# Nanobody substitutions against a TetR family regulator

The target was a TetR family transcriptional regulator from Bacillales.

Target sequence: MPKIVDHEKQKQLVAEAAWRIIRRDGLERVSVRYVAEEAGLSPGSLRHYFNSQSELLEYSMSLVSDRVKNRALQHADDSLLTGITSLTEELLPLDDERRAEMEVWFAFTAKAMSDQILKPLSQQVYREMRGMFTIMIKSLIEYEIAKPDIDPELEAKRLHAMVDGLAIHGISQPEDFTSEQMRAIVLHHLQSLLKDGINIE

Starting nanobody: QLQLVESGGGLVQAGGSLRLSCTASGSSNYMGWFRQGPGKEREFVAVIDVETGKTYYVDSVKGRFTISRDNAKNTLYLQMNSLKSEDTAVYYCAAGEAIFLRWAYWGKGTRVTVSS

A model of the two together, with the target as the first chain:
Amino acid sequence: MPKIVDHEKQKQLVAEAAWRIIRRDGLERVSVRYVAEEAGLSPGSLRHYFNSQSELLEYSMSLVSDRVKNRALQHADDSLLTGITSLTEELLPLDDERRAEMEVWFAFTAKAMSDQILKPLSQQVYREMRGMFTIMIKSLIEYEIAKPDIDPELEAKRLHAMVDGLAIHGISQPEDFTSEQMRAIVLHHLQSLLKDGINIE
Amino acid sequence: QLQLVESGGGLVQAGGSLRLSCTASGSSNYMGWFRQGPGKEREFVAVIDVETGKTYYVDSVKGRFTISRDNAKNTLYLQMNSLKSEDTAVYYCAAGEAIFLRWAYWGKGTRVTVSS
């Protein structure tokens, strides 16, 4: 039979190879040649899908976003407080898979500051994350679980900034920001938003 | 109050196909199918973003199941092909405002049994 190439499967294989290079050697080592070698493909085959480091990184970040959304769907049946905690933890480097995803996100975010090709996706990712945290805070208010005086827009910004900061520290300072400590910081923060007598655990 | 009514469940042999339908009294930002197998927690199966048409699938059904929607009839479908005994479950239609928080609207479910 003739060989049938699934383009989306090949793009995923290439993106995962790029992820391994980012984790092992850094973003500067991501090239058509190195990624092709890592993926077991010829450089010509890889150029059929991606012509630049920026295109590879853009697709890699879109794949991270899809993976996070798929895991988030596993929490759709959770209670409000459990769901908020679990979804926040999906964005932290708490295991090898989430660490790899957060390393791609960090490399992507840093590159997008100076790369016009990446800027639209970077802005979209930022808006989606802010929207998620906004819905979380507004839900606590709507269910009368949150303290009465909190500012929903401000608290959504604060939670967004805290989670991004934890992800960066968890990647770069893992001995100081262990998985247990990152979880504890999230719980401590969320608990501070709740009415007296309501406990997140 | 969004109402969701599933239909199309039944007994089917392994390798067979079945199509589930869900009629909705309104719309929501996300609609999807979840399932609960015997002694298991409920898990997502397939979800569609109503505005963009983007679809999401649990890994175990990718390539075998297809979610689709008929806007005119306000009906959600799940085409299930190459069914396996592991697909035996009660299948629920659900709707929610956000992909990542507790979904507010659930049907009563339709039973699918896959025999070997």

All structures and binding outcomes described here were computed predictions, not measurements.

## 1. Positions 102 and 103

The first mutant had tyrosine in place of both Arg102 and Trp103 in the nanobody's CDR3 loop (numbered sequentially). It was predicted to bind more weakly than the starting design, the initial reference. Arg102 had rested against target Asp78, while Trp103 lay on target Ala76 and shared a backbone hydrogen bond with it. The mutant could not be placed reliably, and neither substitution could be blamed alone.

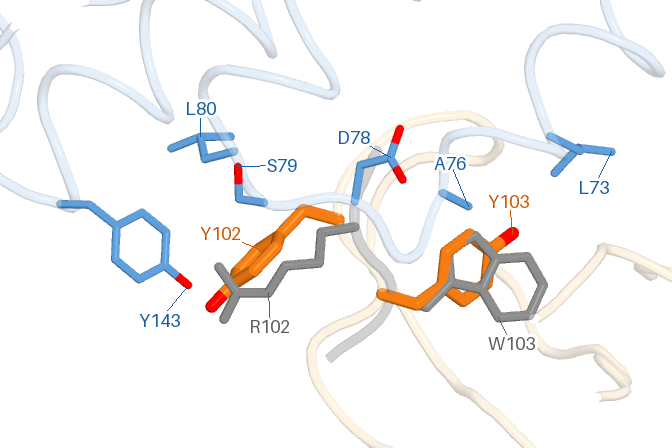
Tyrosine in place of Arg102 and Trp103 near target Ala76 and Asp78, with old side chains gray, new ones orange and target residues blue. Each close-up shows one of several predicted models, with close polar atoms joined by dashes; the text counts only contacts that most of the models share.

## 2. Position 103

Threonine in place of Trp103 gave a large predicted loss, with no dependable binding arrangement. Threonine retained the backbone atoms needed to bond with target Ala76, so tryptophan's broad ring probably helped hold that backbone in position.

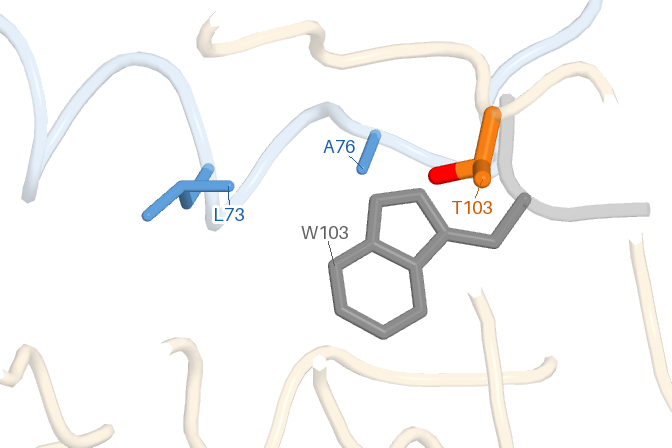
Threonine in place of Trp103, beside target Leu73 and Ala76.

## 3. Positions 100 and 102

With tyrosine in place of both Phe100 and Arg102, the nanobody was predicted to bind more weakly. Phe100 had occupied a nonpolar patch formed by target Ala72, Leu87 and Met132. Burying a hydroxyl there may have been costly, but Arg102 changed too, and the mutant's placement was uncertain.

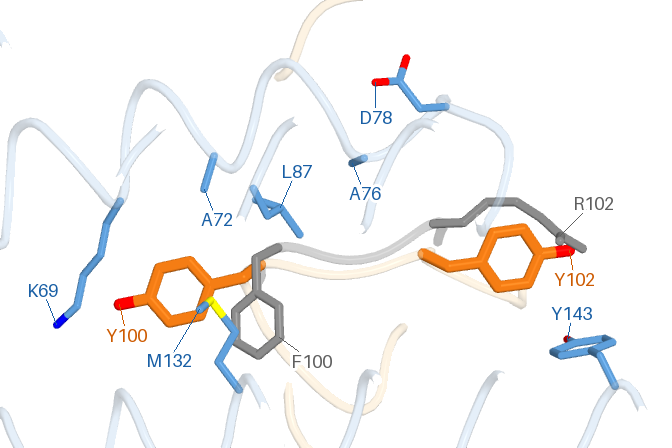
Tyrosine in place of Phe100 and Arg102, with target Ala72, Asp78, Leu87 and Met132.

## 4. Positions 54, 100 and 102

Tyrosine in place of Lys54 in CDR2, leucine in place of Phe100 and asparagine in place of Arg102 left predicted binding about the same. The nanobody sat differently on the target. Tyr54 lay against target Asp66 and Asn70, replacing a salt bridge to Asp66. Leu100 met target Ile84 and Leu87, and Asn102 only grazed the surface. New contacts may have offset lost ones, and the reference was kept.

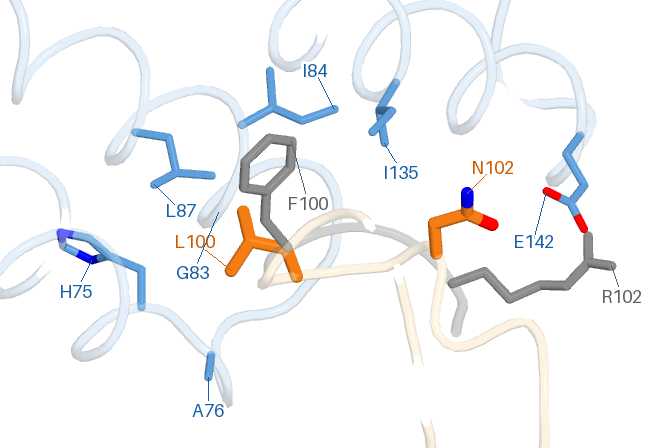
Leucine in place of Phe100 and asparagine in place of Arg102 near target Ile84, Leu87 and Ile135, with the old binder overlaid on the new pose.

## 5. Positions 100 and 101

Methionine in place of Phe100 and phenylalanine in place of Leu101 produced a predicted gain, and this mutant became the reference. Met100 kept the contacts with target Ala72, Leu87 and Met132 and added Lys69 and Met129. Whereas Leu101 had met only target Ile135, Phe101 also reached Leu80, Ile84, Leu87 and Met136. Trp103 gained contact with target Leu73. A flexible chain beside a broad ring apparently suited this largely hydrophobic, helical surface.

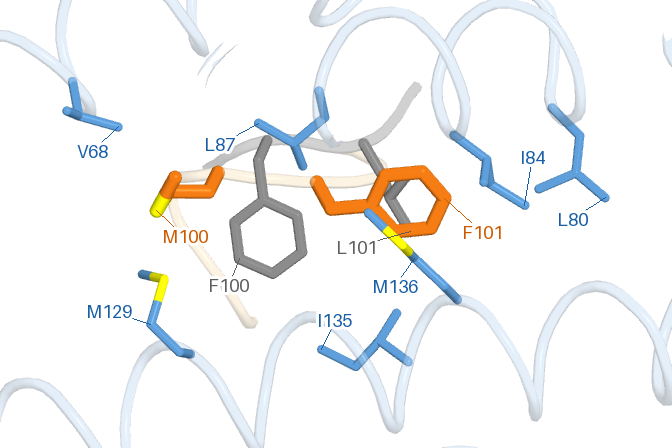
Methionine in place of Phe100 and phenylalanine in place of Leu101, among target Ile84, Leu87, Met129 and Ile135.

## 6. Position 102

Valine in place of Arg102 caused a large predicted loss. In the reference, arginine lay against target Tyr143 and hydrogen-bonded to it. Valine's short, nonpolar side chain could not supply that bond, which plausibly mattered in this version of the loop. No trustworthy pose emerged.

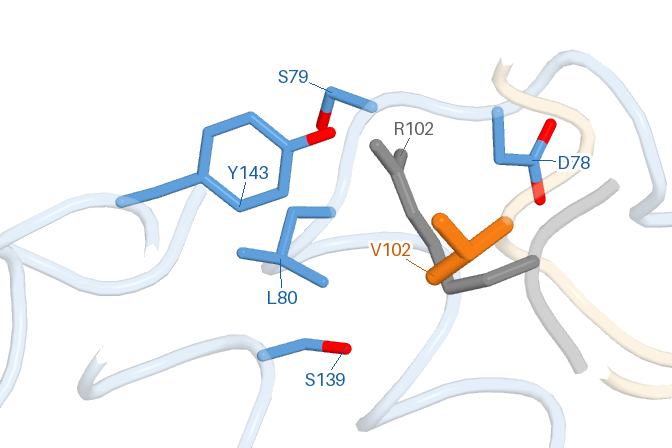
Valine in place of Arg102, near target Asp78, Leu80 and Tyr143.

## 7. Position 101

Restoring leucine in place of Phe101 was predicted to weaken binding greatly. The ring had spanned the target's hydrophobic patch around Ile84, Leu87 and Ile135, and without it the complex was poorly defined. Since Met100 remained, this reversal suggested that Phe101 had been important to the gain in mutant 5.

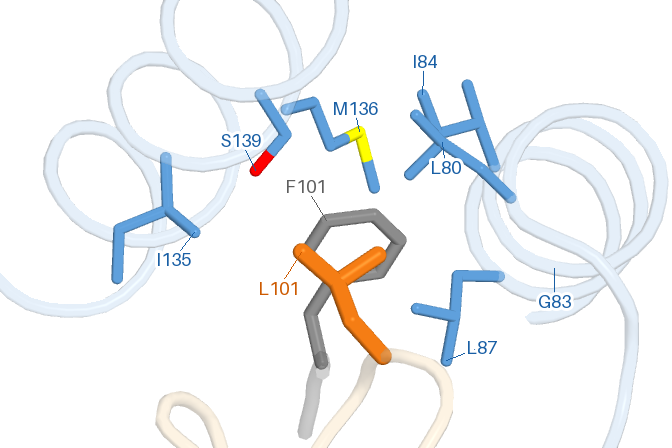
Leucine in place of Phe101, facing target Leu80, Ile84, Leu87 and Ile135.

## 8. Position 98

A mutant with phenylalanine in place of Ala98 in CDR3 was predicted to bind more weakly. Alanine had only brushed target Ile135, whereas the ring rested on Gly131 and Ile135. The added contact did not explain the loss.

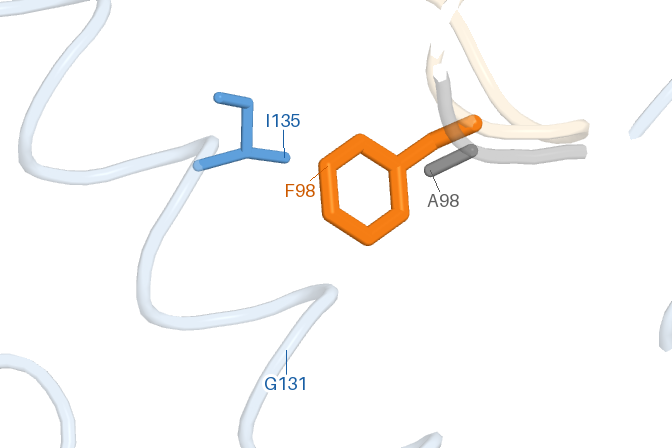
Phenylalanine in place of Ala98, beside target Gly131 and Ile135.

## 9. Positions 47 and 54

Tyrosine in place of Val47, just before CDR2, and arginine in place of Lys54 brought a large predicted loss. Val47 had touched target Leu73, and Lys54 had paired with target Asp66. Arginine preserved the positive charge, so crowding by tyrosine was one possible cause, but the pose was unreliable and neither substitution was tested alone.

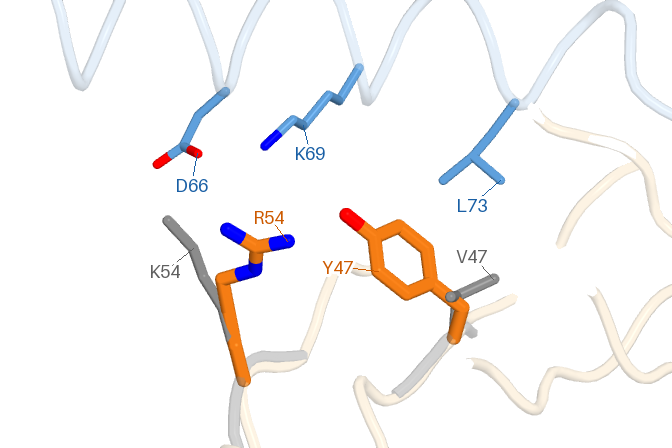
Tyrosine in place of Val47 and arginine in place of Lys54, overlaid on the earlier pose near target Asp66, Lys69 and Leu73.

## 10. Positions 47, 98 and 101

This mutant combined tyrosine in place of Val47, phenylalanine in place of Ala98 and glutamate in place of Phe101, and was predicted to bind far more weakly. Its position on the target was unresolved. Glutamate put a charge where the ring had met hydrophobic side chains, a likely penalty, although both other substitutions had already appeared in predicted losses.

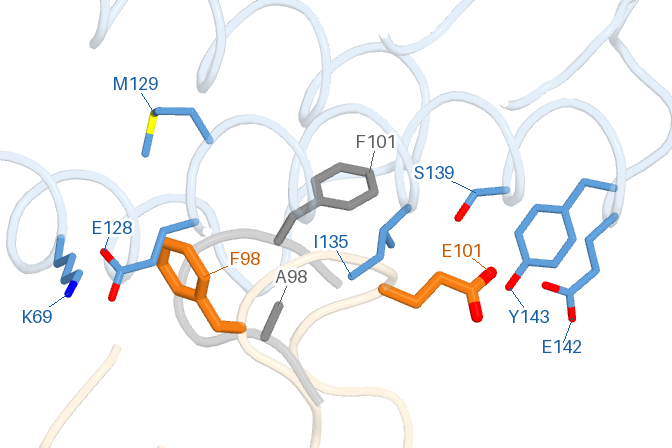
Glutamate in place of Phe101 and phenylalanine in place of Ala98, overlaid on the earlier pose with target Met129, Ile135 and Ser139.

## 11. Position 96

With serine in place of Gly96, near the start of CDR3, the nanobody was predicted to bind far more tightly and became the reference. Neither residue made a lasting contact with the target. Further along, however, Arg102 now hydrogen-bonded to the backbone of target Asp78 and lay against Ser79 and Leu80. Serine is less flexible than glycine, so it may have steadied CDR3 in a favorable shape.

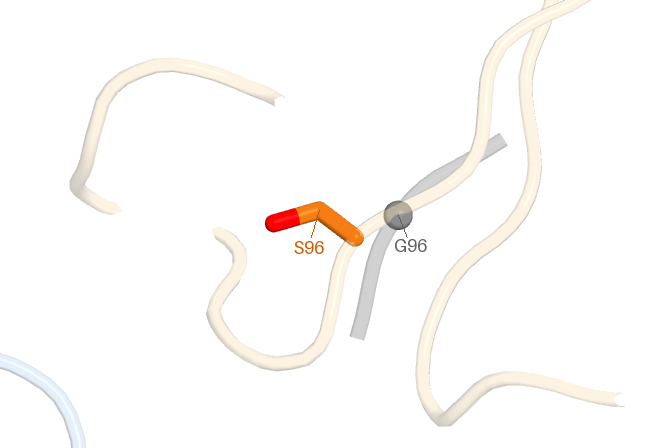
Serine in place of Gly96, with no target residue close enough to draw.

## 12. Positions 56, 101 and 102

Glycine in place of Tyr56, just after CDR2, leucine in place of Phe101 and asparagine in place of Arg102 led to a large predicted loss. Tyr56 had leaned on target Lys69, Phe101 had covered the hydrophobic patch, and Arg102 had bonded to target Asp78. Shrinking all three probably removed too much support, and no convincing pose remained.

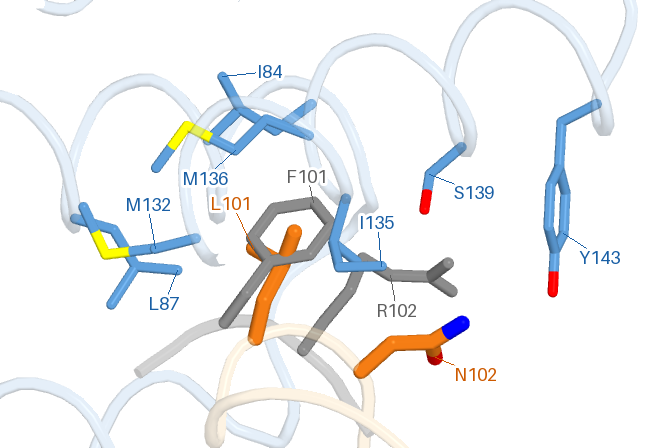
Leucine in place of Phe101 and asparagine in place of Arg102, near target Ile84, Leu87, Ile135 and Tyr143.

## 13. Positions 30 and 97

Arginine in place of Tyr30 in CDR1 and aspartate in place of Glu97 in CDR3 sharply weakened predicted binding and left the pose in doubt. Tyr30 had made no stable target contact, and Glu97 had only skimmed target Ile135. The contacts offered little explanation, though altered loop shape was possible.

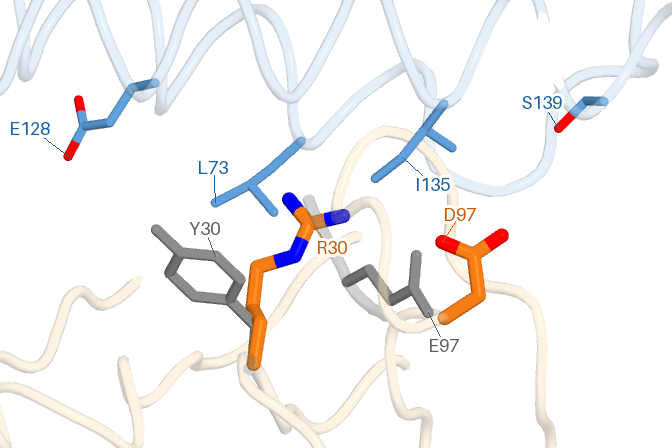
Arginine in place of Tyr30 and aspartate in place of Glu97, overlaid on the earlier pose with target Leu73, Glu128 and Ile135.

## 14. Positions 97 and 102

Serine in place of Glu97 and glycine in place of Arg102 gave a large predicted loss. Glycine removed the side chain that had held the target loop at Asp78 and Ser79, and may also have loosened CDR3. The mutant could not be positioned with confidence, and serine's share was unknown.

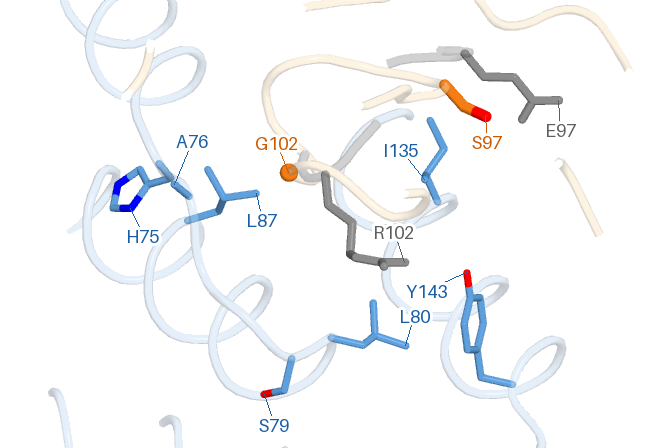
Serine in place of Glu97 and glycine in place of Arg102, with target Ser79, Leu80 and Ile135.

## 15. Positions 98, 101 and 102

The mutant with asparagine in place of Ala98, serine in place of Phe101 and valine in place of Arg102 was predicted to bind more tightly and became the reference. Asn98 settled against target Ile135, and Val102 met target Gly83 instead of the Asp78 loop. Ser101 made only glancing contacts, and Met100 lost target Leu87.

These sparser contacts did not explain the gain. Valine alone at 102 had caused a large predicted loss, as had leucine at 101. Their effects therefore seemed to depend on the surrounding loop, which now also included Ser96, and no single substitution could take the credit.

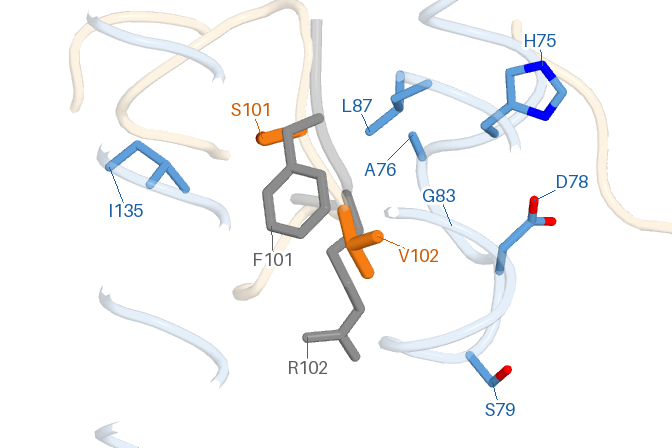
Serine in place of Phe101 and valine in place of Arg102, near target Ala76, Asp78, Gly83 and Leu87.

## 16. Positions 56 and 102

Serine in place of Tyr56 and tryptophan in place of Val102 resulted in a large predicted loss, with no well-defined complex. Serine was probably too short to reproduce tyrosine's contact with target Lys69, while tryptophan may have been too bulky for valine's spot beside target Gly83.

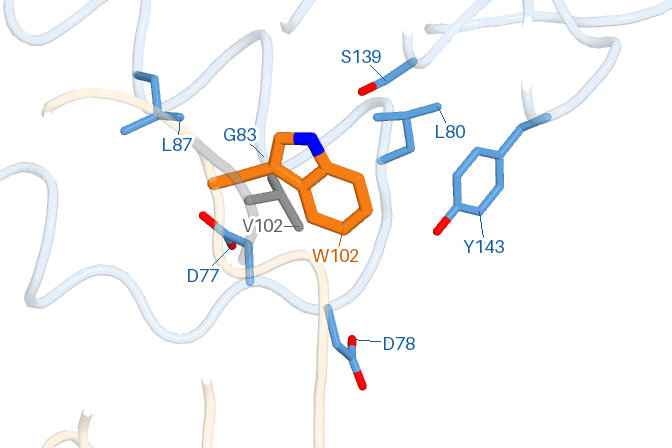
Tryptophan in place of Val102, near target Leu80, Gly83 and Leu87.

## 17. Positions 100 and 102

With phenylalanine in place of Met100 and tryptophan in place of Val102, the nanobody was predicted to bind far more weakly. Phe100 kept most of methionine's partners, exchanging target Glu128 for Val68. Trp102 left target Gly83 for Leu80, Ile84, Leu87, Met136 and Ser139, and Tyr56 gained target Leu73. This broader contact did not account for the loss. Trp102, shared with mutant 16, was a suspect but was never tested alone.

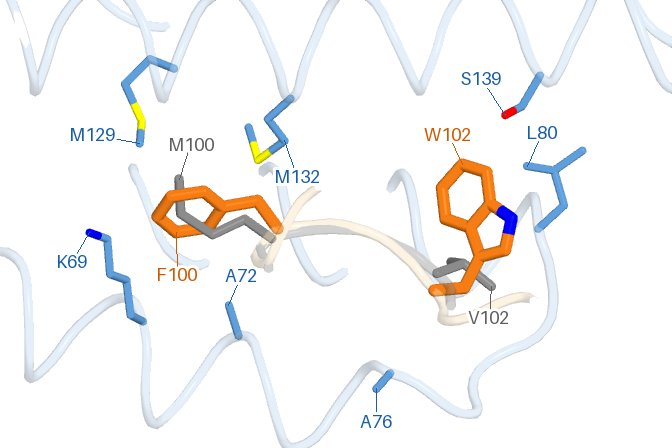
Phenylalanine in place of Met100 and tryptophan in place of Val102, among target Lys69, Ala72, Leu80 and Met132.

## 18. Position 56

Asparagine in place of Tyr56 produced a predicted loss. Asn56 hydrogen-bonded to target Asn70, but the contact with target Lys69 disappeared, as did that between nanobody Val47 and target Leu73. The new polar bond apparently could not replace a ring lying against lysine's long side chain.

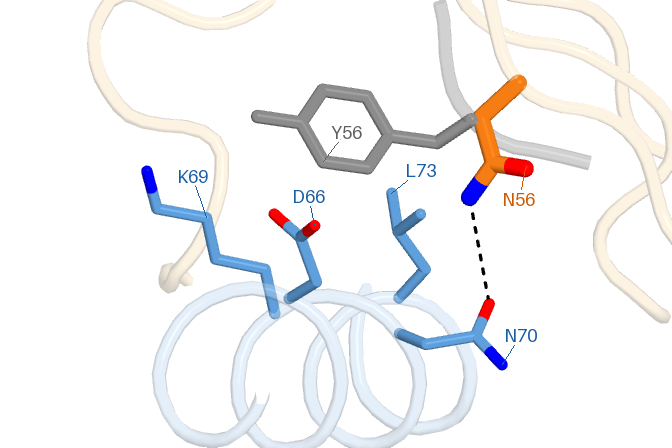
Asparagine in place of Tyr56, beside target Lys69, Asn70 and Leu73.

## The best design

Mutant 15 was the best overall and was predicted to bind far more tightly than the start. It carried Ser96, Asn98, Met100, Ser101 and Val102, all in CDR3.

Final sequence: QLQLVESGGGLVQAGGSLRLSCTASGSSNYMGWFRQGPGKEREFVAVIDVETGKTYYVDSVKGRFTISRDNAKNTLYLQMNSLKSEDTAVYYCAASENIMSVWAYWGKGTRVTVSS

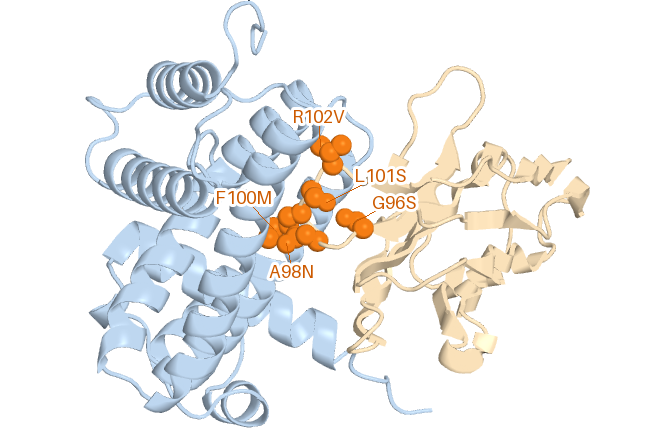
The whole final complex, with the target pale blue, the nanobody pale orange and side chains that differ from the start as orange spheres.

## What this target wants from a binder

The predictions favored nonpolar cover for the target helix bearing Lys69, Leu73 and Ala76, supplied by nanobody Phe34, Phe44, Val47, Tyr56, Ile99 and Trp103. Single substitutions supported keeping the aromatic rings at 56 and 103, with the latter residue also bonding to the backbone of target Ala76. Positive side chains flanked this surface, pairing Lys54 with target Asp66 and Arg42 with target Asp77, which nanobody Trp106 also touched.

Within CDR3, the predictions favored serine at 96, probably for loop shape, and designs with flexible, nonpolar Met100 reaching target Ala72, Met129 and Met132. Neighboring positions worked in combination: either Phe101 with Arg102 or, better, Asn98 with small Ser101 and Val102.

They argued against shrinking Tyr56 or Trp103, adding a ring at 98, or changing only half of the Phe101 and Arg102 pair. Tyr47, Trp102 and substitutions at 30 and 97 appeared only in combined mutants with predicted losses, so they warranted caution. More contact alone did not reliably mean tighter predicted binding.